Variants of a nanobody against XoxI

The nanobody covers a mixed surface of XoxI, a Streptomyces protein, where helices, strands and loops meet. Leucine, isoleucine, proline and aromatic side chains lie there alongside polar groups and several acids. Every structure and every effect on binding described here comes from computation, and none from measurement.

Target sequence, possibly one domain of the protein: MATTTASLDLPQDPDRVWQLIGGFGSLPDWLPYIPESELSEGGRVRRLTNQDGSVIIERLQAFDHDARSYSYAIEQAPFPVTGYLSTLRVHAVPGSPHASRVEWSGTFTPAGVGDAEAEDLFHGIYTDGLAALEKTMGA

Starting nanobody, 117 residues: QLQLVESGGGLVQAGGSLRLSCTASGSAHALGWFRQGPGKEREFVASIITEVGTTYYVDSVKGRFTISRDNAKNTLYLQMNSLKSEDTAVYYCAAFNPYFGPDSVHWGKGTRVTVSS

Predicted structure:
Amino acid sequence: MATTTASLDLPQDPDRVWQLIGGFGSLPDWLPYIPESELSEGGRVRRLTNQDGSVIIERLQAFDHDARSYSYAIEQAPFPVTGYLSTLRVHAVPGSPHASRVEWSGTFTPAGVGDAEAEDLFHGIYTDGLAALEKTMGA
Amino acid sequence: QLQLVESGGGLVQAGGSLRLSCTASGSAHALGWFRQGPGKEREFVASIITEVGTTYYVDSVKGRFTISRDNAKNTLYLQMNSLKSEDTAVYYCAAFNPYFGPDSVHWGKGTRVTVSS
Repeated sequence: MATTTASLDLPQDPDRVWQLIGGFGSLPDWLPYIPESELSEGGRVRRLTNQDGSVIIERLQAFDHDARSYSYAIEQAPFPVTGYLSTLRVHAVPGSPHASRVEWSGTFTPAGVGDAEAEDLFHGIYTDGLAALEKTMGA
Repeated sequence: QLQLVESGGGLVQAGGSLRLSCTASGSAHALGWFRQGPGKEREFVASIITEVGTTYYVDSVKGRFTISRDNAKNTLYLQMNSLKSEDTAVYYCAAFNPYFGPDSVHWGKGTRVTVSS
């Protein structure tokens, strides 16, 4: 079992950030290089299709609007892991009502690769996604 | 700042081989090759996920092209064998996040490959 987390501090309040990123189908709204995210099964499954023909299918596992978080699992992806569970969460910053901390984390079992290599891959995915979020929000 | 420099393009007869190189000045989570033929849109050719070594190819080049990477030199290679006239294109090195795809990161300037019949 391997795990990794990336975080980003933003000068926007948590509800504003959550409005942008809290929809399971909203990745194209803040990740401008995902041209398509299709929802199915009542919004619990998202299918991400890339220009290179790669497909990632993810299933929503938990959603908590009040906690500003959701978790999802991979059903299909070109990554060498099993048991993948990821959480996207927006935290309030105590004493700073105009600020947020966004956390993107995952737990997984590497398959045919080492823990460090798999952790580096997903950490890079999360940090790049959070950098795109920062750019989209104008920070 | 990540920079990508391609080399190795040229003129080659059909059935021949070329090896393209791309040197990256920084880290990337995926490296790959795309190509743009005359009057066509840029299309994916091959990629490798740097942390884990997983490779991917477009069907039209499977069995003929091999992508590889020298981690120590941060250099990406594309070995192109059994070249066909349809492989004529400007070949671009790309560095990208393997979740977001090639449009999310950086492109090189390209290297021209011409396959004569």

Residues are numbered sequentially along each chain, without an antibody numbering scheme. Each trial makes one or more replacements in the current lead, the best design so far, and is compared with it.

1. What happens when P98M and D103Y are made together in the binder's third hypervariable loop, CDR3? Predicted affinity falls sharply. In the starting design, binder P98 rests against target F79 and binder D103 against target Y33, but the variant has no reliable placement. Losing proline's rigidity or adding bulk could disturb the loop, though the pair cannot be separated. The starting design remains the current lead.

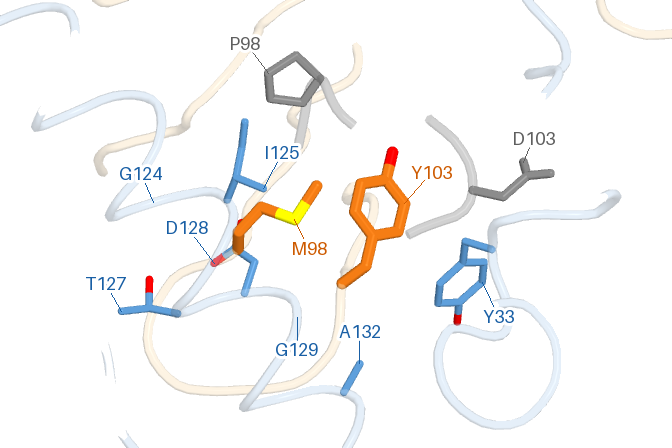
D103Y and P98M overlaid on the earlier pose near target Y33, I125 and D128, with old side chains gray, new ones orange and target residues blue. Only one of the repeated predictions is pictured each time, with dashes for its possible hydrogen bonds; a bond that most other predictions lack is treated as absent in the text.

2. How does N97R, also in CDR3, fare? It is expected to reduce affinity greatly and is dropped. Binder N97 hydrogen-bonds to D128 on a target helix, whereas the arginine variant cannot be docked with confidence. A positive charge beside an acid looks attractive, but arginine is probably too long for a spacing that suits a short amide.

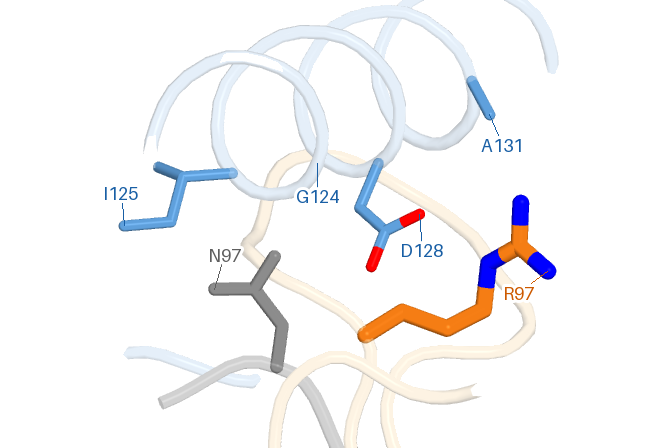
N97R overlaid on the earlier pose, beside target I125 and D128.

3. What follows from E51D in CDR2, paired with D103S? The modelled interface deteriorates severely, and neither is kept. Binder E51 lies against target D120 and L121, and binder D103 against target Y33. Both replacements shorten a side chain and might leave gaps, but the new arrangement is too uncertain to confirm this.

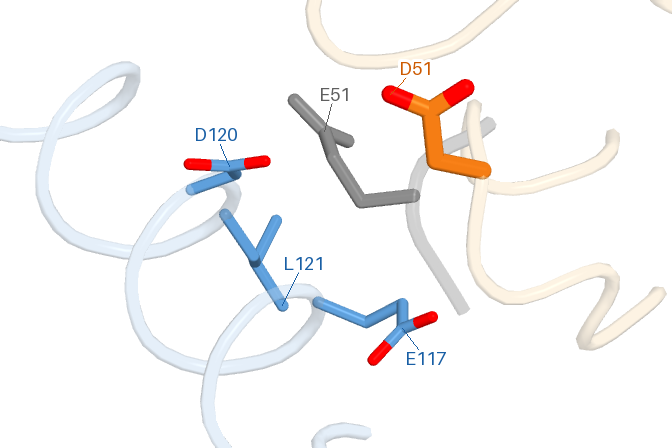
E51D on the earlier pose, with target E117, D120 and L121.

4. What do Y99H and S104V do together? They are expected to reduce affinity by a wide margin, so the current lead stands. Binder Y99 sits among target I34, L48, I56, F79 and I125, and both touches and hydrogen-bonds to target E58. Binder S104 meets target Y33. No dependable pose emerges for the variant. The smaller, more polar histidine plausibly suits this oily pocket poorly, although valine may share the blame.

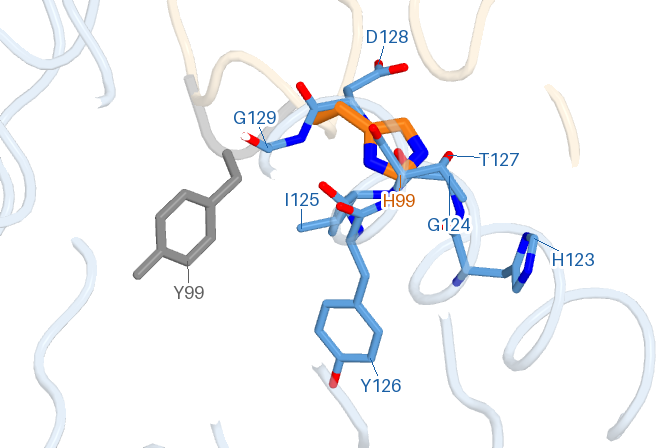
Y99H on the earlier pose, with the target stretch from H123 to G129.

5. And if Y56L, at the edge of CDR2, is combined with Y99M? Predicted affinity falls steeply, and the pair is set aside. Binder Y56 leans on target P78 and hydrogen-bonds to its backbone, while binder Y99 bonds to target E58. Leucine and methionine are hydrophobic but offer neither ring nor hydroxyl, which may be why the variant finds no convincing position.

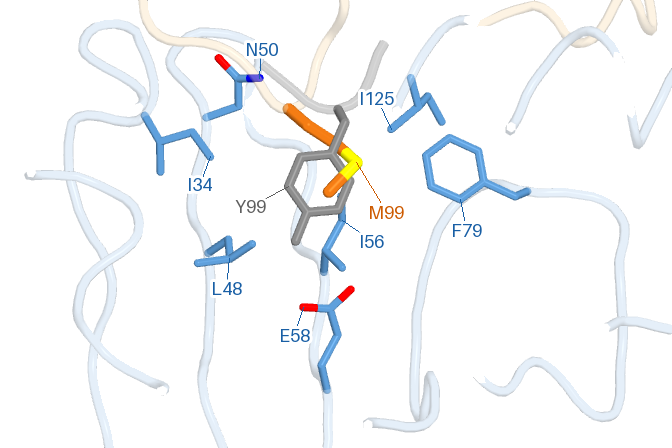
Y99M on the earlier pose, among target I34, L48, I56, E58 and F79.

6. Where does the combination of E51I, F100H and D103A rank? Far below the current lead: the modelled interface deteriorates badly. Binder F100 nestles against target L31, I34, D128 and G129, while the other two positions touch target D120, L121 and Y33. The variant's contacts cannot be trusted. A polar ring beside leucine and isoleucine is one possible cause, but three simultaneous replacements allow no verdict on any one.

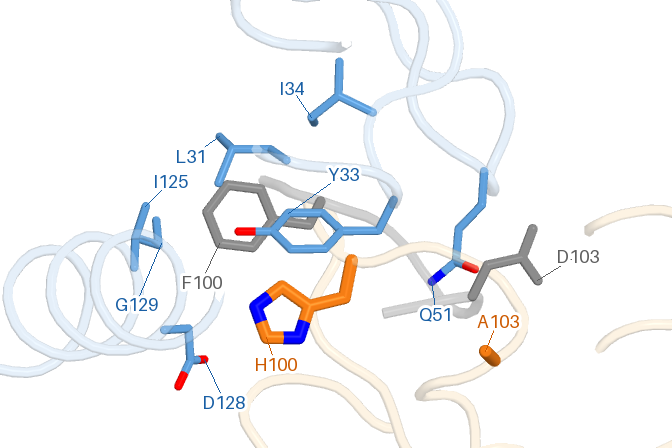
F100H and D103A near target L31, Y33, I34 and D128.

7. Does G101N, within CDR3, change anything? Predicted affinity falls, and glycine stays. Binder G101 only grazes target N50, and the asparagine variant has no well-defined pose, so contacts explain little. Glycine may permit a turn or a close approach that a side chain hinders.

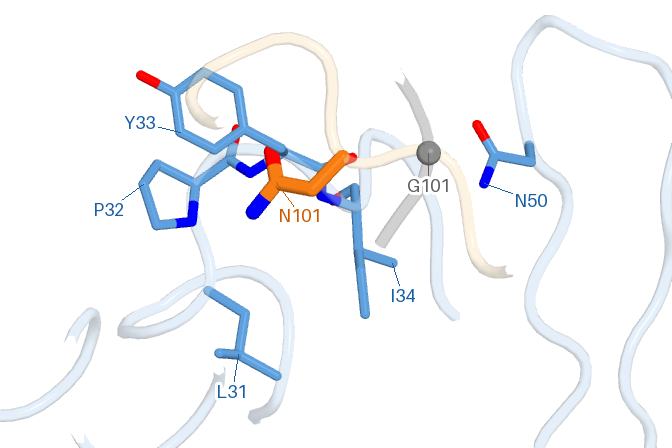
G101N on the earlier pose, near target Y33, I34 and N50.

8. What comes of Y56N together with V105G, near the end of CDR3? Predicted affinity rises, and this variant becomes the current lead. Binder Y56 gives up its contact and hydrogen bond with target P78, and N56 finds no lasting partner in this model. Binder position 105 has none before or after. The contacts therefore do not explain the gain, and either replacement could be responsible.

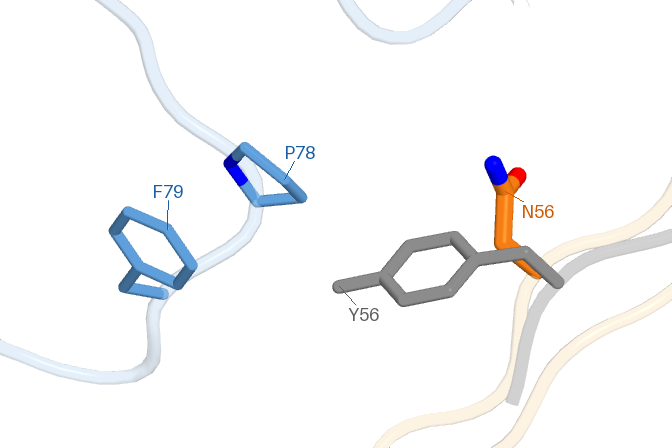
Y56N beside target P78 and F79.

9. How do T54I in CDR2, N56Y and F96G at the base of CDR3 compare? The trio is expected to reduce affinity and is not carried forward. Binder T54 only brushes target P78 and P80, whereas I54 settles on P80, and the restored tyrosine regains its bond to the P78 backbone. Glycine removes binder F96's faint touch on target D52. Elsewhere, binder F100 gains target W104, but binder I49 loses target F79 and binder V52 loses target L121. Those hydrophobic losses may outweigh the additions.

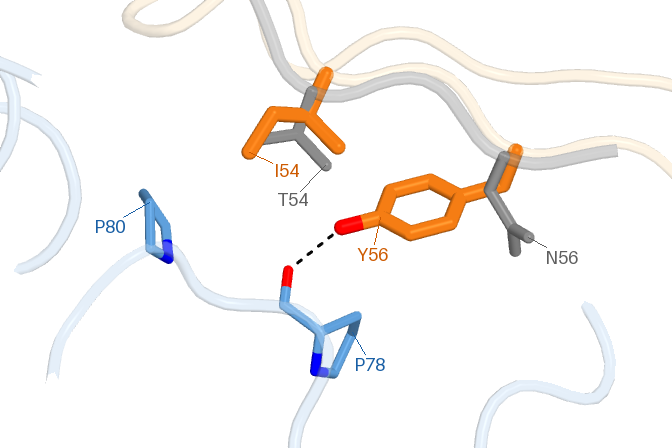
T54I and N56Y with target P78 and P80.

10. What if F96G is instead accompanied by E51I and V52T? The modelled interface improves, and all three enter the current lead. Binder position 51 trades target D120 for P80 while keeping L121. Binder T52 retains only target P80, where valine also reached V113, E117 and L121, and binder G96 makes no stable contact. Binder H29 shifts from target G124 to D120 and L121, and binder S47 gains a hydrogen bond to target D52, while binder I49 and P102 lose target F79 and Q51, respectively. Exchanging an acid near target D120 for a hydrophobic group plausibly helps, but is not tested alone. E51I and F96G both appear in earlier losing combinations, so a group's result need not apply to each member.

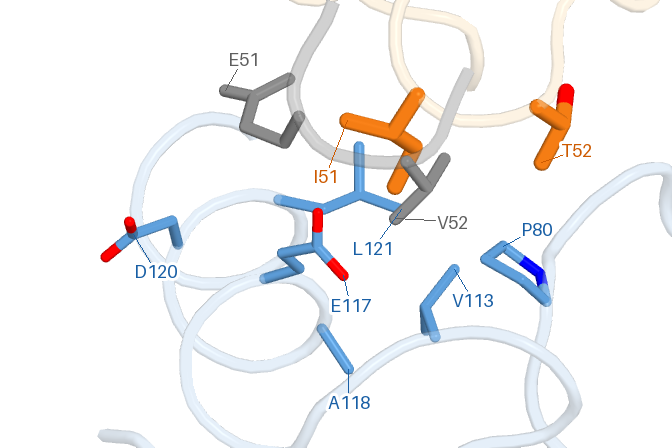
E51I and V52T near target P80, E117, D120 and L121.

11. What does T54I do by itself? Predicted affinity is essentially unchanged, and the current lead keeps threonine. Neither side chain holds a steady contact with the target here, so the extra hydrophobic surface apparently has nothing to bury itself against.

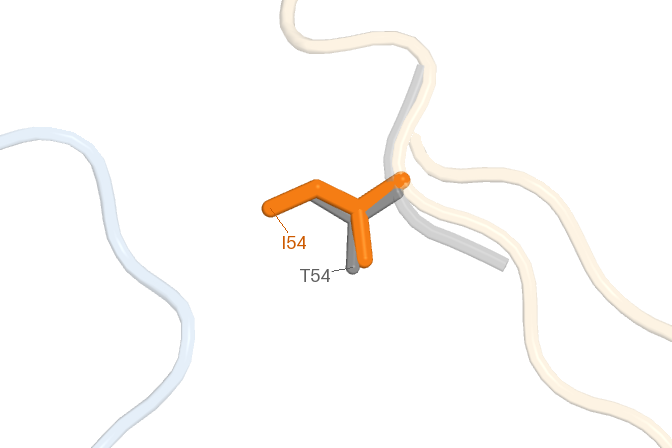
T54I, with no target residue near enough to be drawn.

12. How does the binder respond to two isoleucines, T52I and P98I? Its predicted affinity falls, and both are discarded. Binder position 52 moves from target P80 to P78. Binder I98 still meets target F79 and L121 but lacks the backbone hydrogen bond that proline makes to target N50. Binder I51 also exchanges target P80 and L121 for E117, and binder N56 loses a bond it now has to the backbone of target D52. Both loops seem to be seated less well.

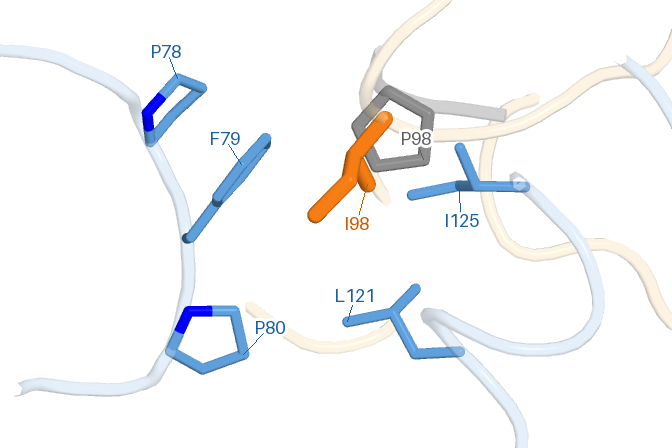
P98I among target F79, P80, L121 and I125.

13. What results from P98M and D103Y, this time with S104W? The modelled interface deteriorates drastically, leaving the current lead in place. Binder D103 only skims target Y33 and Q51, and binder S104 only skims Y33, while binder P98 engages target N50, F79 and L121. The variant cannot be placed reliably. Loss of proline is a reasonable suspect, though two added aromatic side chains could also crowd the loop.

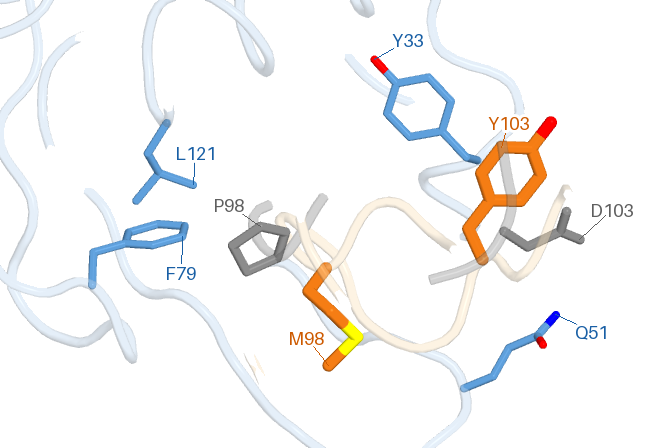
P98M and D103Y with target Y33, Q51, F79 and L121.

14. What is the effect of P98H alone? It is expected to reduce affinity strongly, so proline stays. The binder's backbone bond to target N50 and its fit against target F79 and L121 give way to an uncertain pose. This trial isolates the position. Since the methionine and isoleucine variants also rank lower, proline probably supplies a loop shape as well as a compact nonpolar surface.

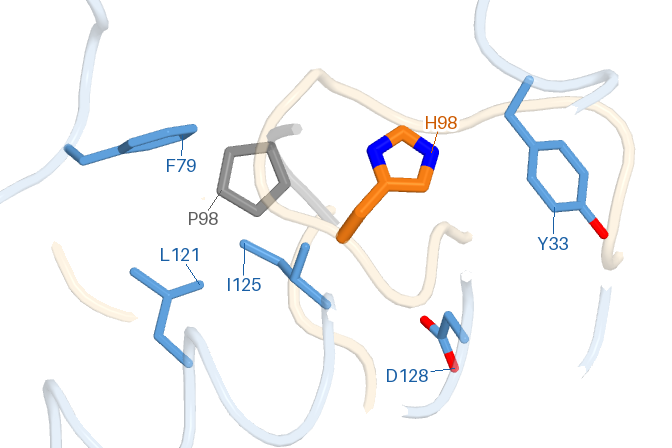
P98H on the earlier pose, near target F79, L121 and I125.

15. Which way does the pair N56Y and N97G move the design? Predicted affinity falls a long way, and both asparagines are retained. In the current lead, binder N56 hydrogen-bonds to target S54 and the backbone of target D52, while binder N97 touches target I125 and bonds to D128. No trustworthy arrangement replaces these. Glycine removes the amide and may loosen CDR3, but the bulkier tyrosine could contribute too.

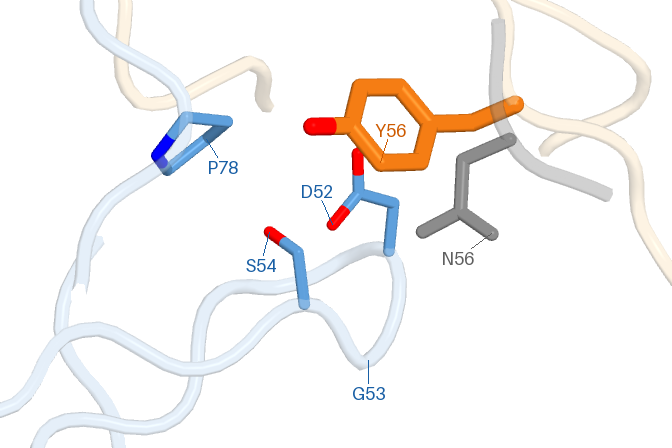
N56Y beside target D52, S54 and P78.

16. How does Y99V perform as a single replacement? The modelled interface deteriorates, and tyrosine is kept. Valine still touches target I56, F79 and I125, but no longer reaches I34, L48 or E58, and the hydrogen bond disappears. Binder I51 slides from target L121 to V113 and E117, and binder P102 loses target D52. As the histidine and methionine variants also suggest, this pocket appears to favor a long aromatic side chain with a polar tip.

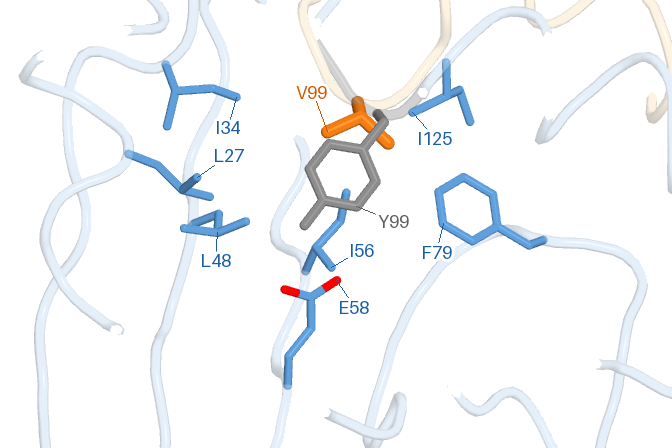
Y99V among target I34, L48, I56, E58, F79 and I125.

17. What about S104Y, toward the end of CDR3? It is expected to enhance affinity and joins the current lead. Serine scarcely reaches target Y33, whereas tyrosine lies against target Y33 and D128 and hydrogen-bonds to the D128 backbone. The ring probably spans a gap that serine cannot, delivering a hydroxyl to the helix. The gain comes despite the loss of binder N56's bond to target S54.

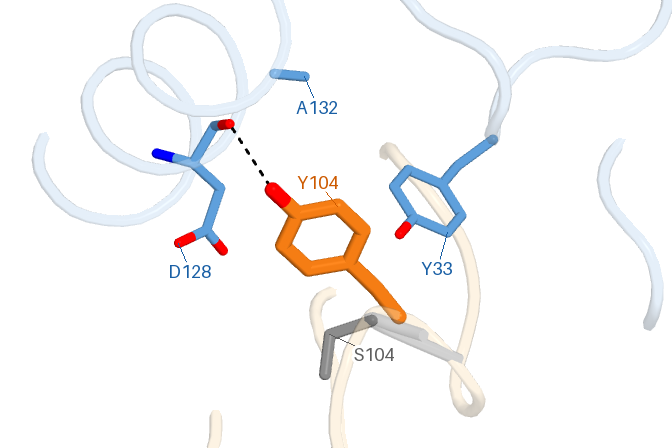
S104Y with target Y33, D128 and A132.

The best design overall is that of trial 17, which carries E51I, V52T, Y56N, F96G, S104Y and V105G. It ranks far above the start, and its interface is predicted with moderate confidence.

Final sequence: QLQLVESGGGLVQAGGSLRLSCTASGSAHALGWFRQGPGKEREFVASIITITGTTNYVDSVKGRFTISRDNAKNTLYLQMNSLKSEDTAVYYCAAGNPYFGPDYGHWGKGTRVTVSS

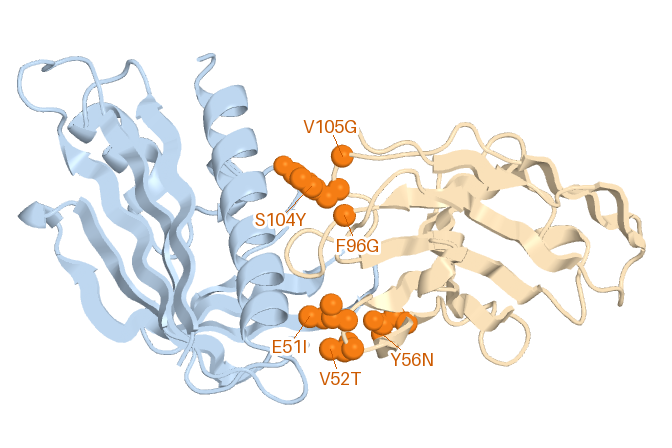
The whole final complex, with the target pale blue, the binder pale orange and side chains that differ from the start as orange spheres.

Against this surface, the predictions favor an interface centered on CDR3. They favor tyrosine at binder position 99, filling the hydrophobic pocket and bonding to target E58, and proline at 98, against target F79 and L121. A short amide at binder 97 suits target D128, and tyrosine at binder 104 adds an aromatic contact with target Y33 and a bond to the target backbone. Binder F100 covers target L31, Y33 and I34, although its importance is never tested alone.

Around CDR2, the evidence comes from combinations. It favors isoleucine at binder 51 against target P80 and L121, threonine at binder 52 beside target P80, and asparagine over tyrosine at binder 56, near target D52. Binder H29 and S47 add hydrogen bonds to target D120 and D52, respectively.

The predictions argue against replacing binder P98, shrinking Y99, putting asparagine at 101, or placing arginine at 97 merely because an acid lies opposite. Extra hydrophobic bulk with nothing to touch, as at binder 54, brings no predicted benefit.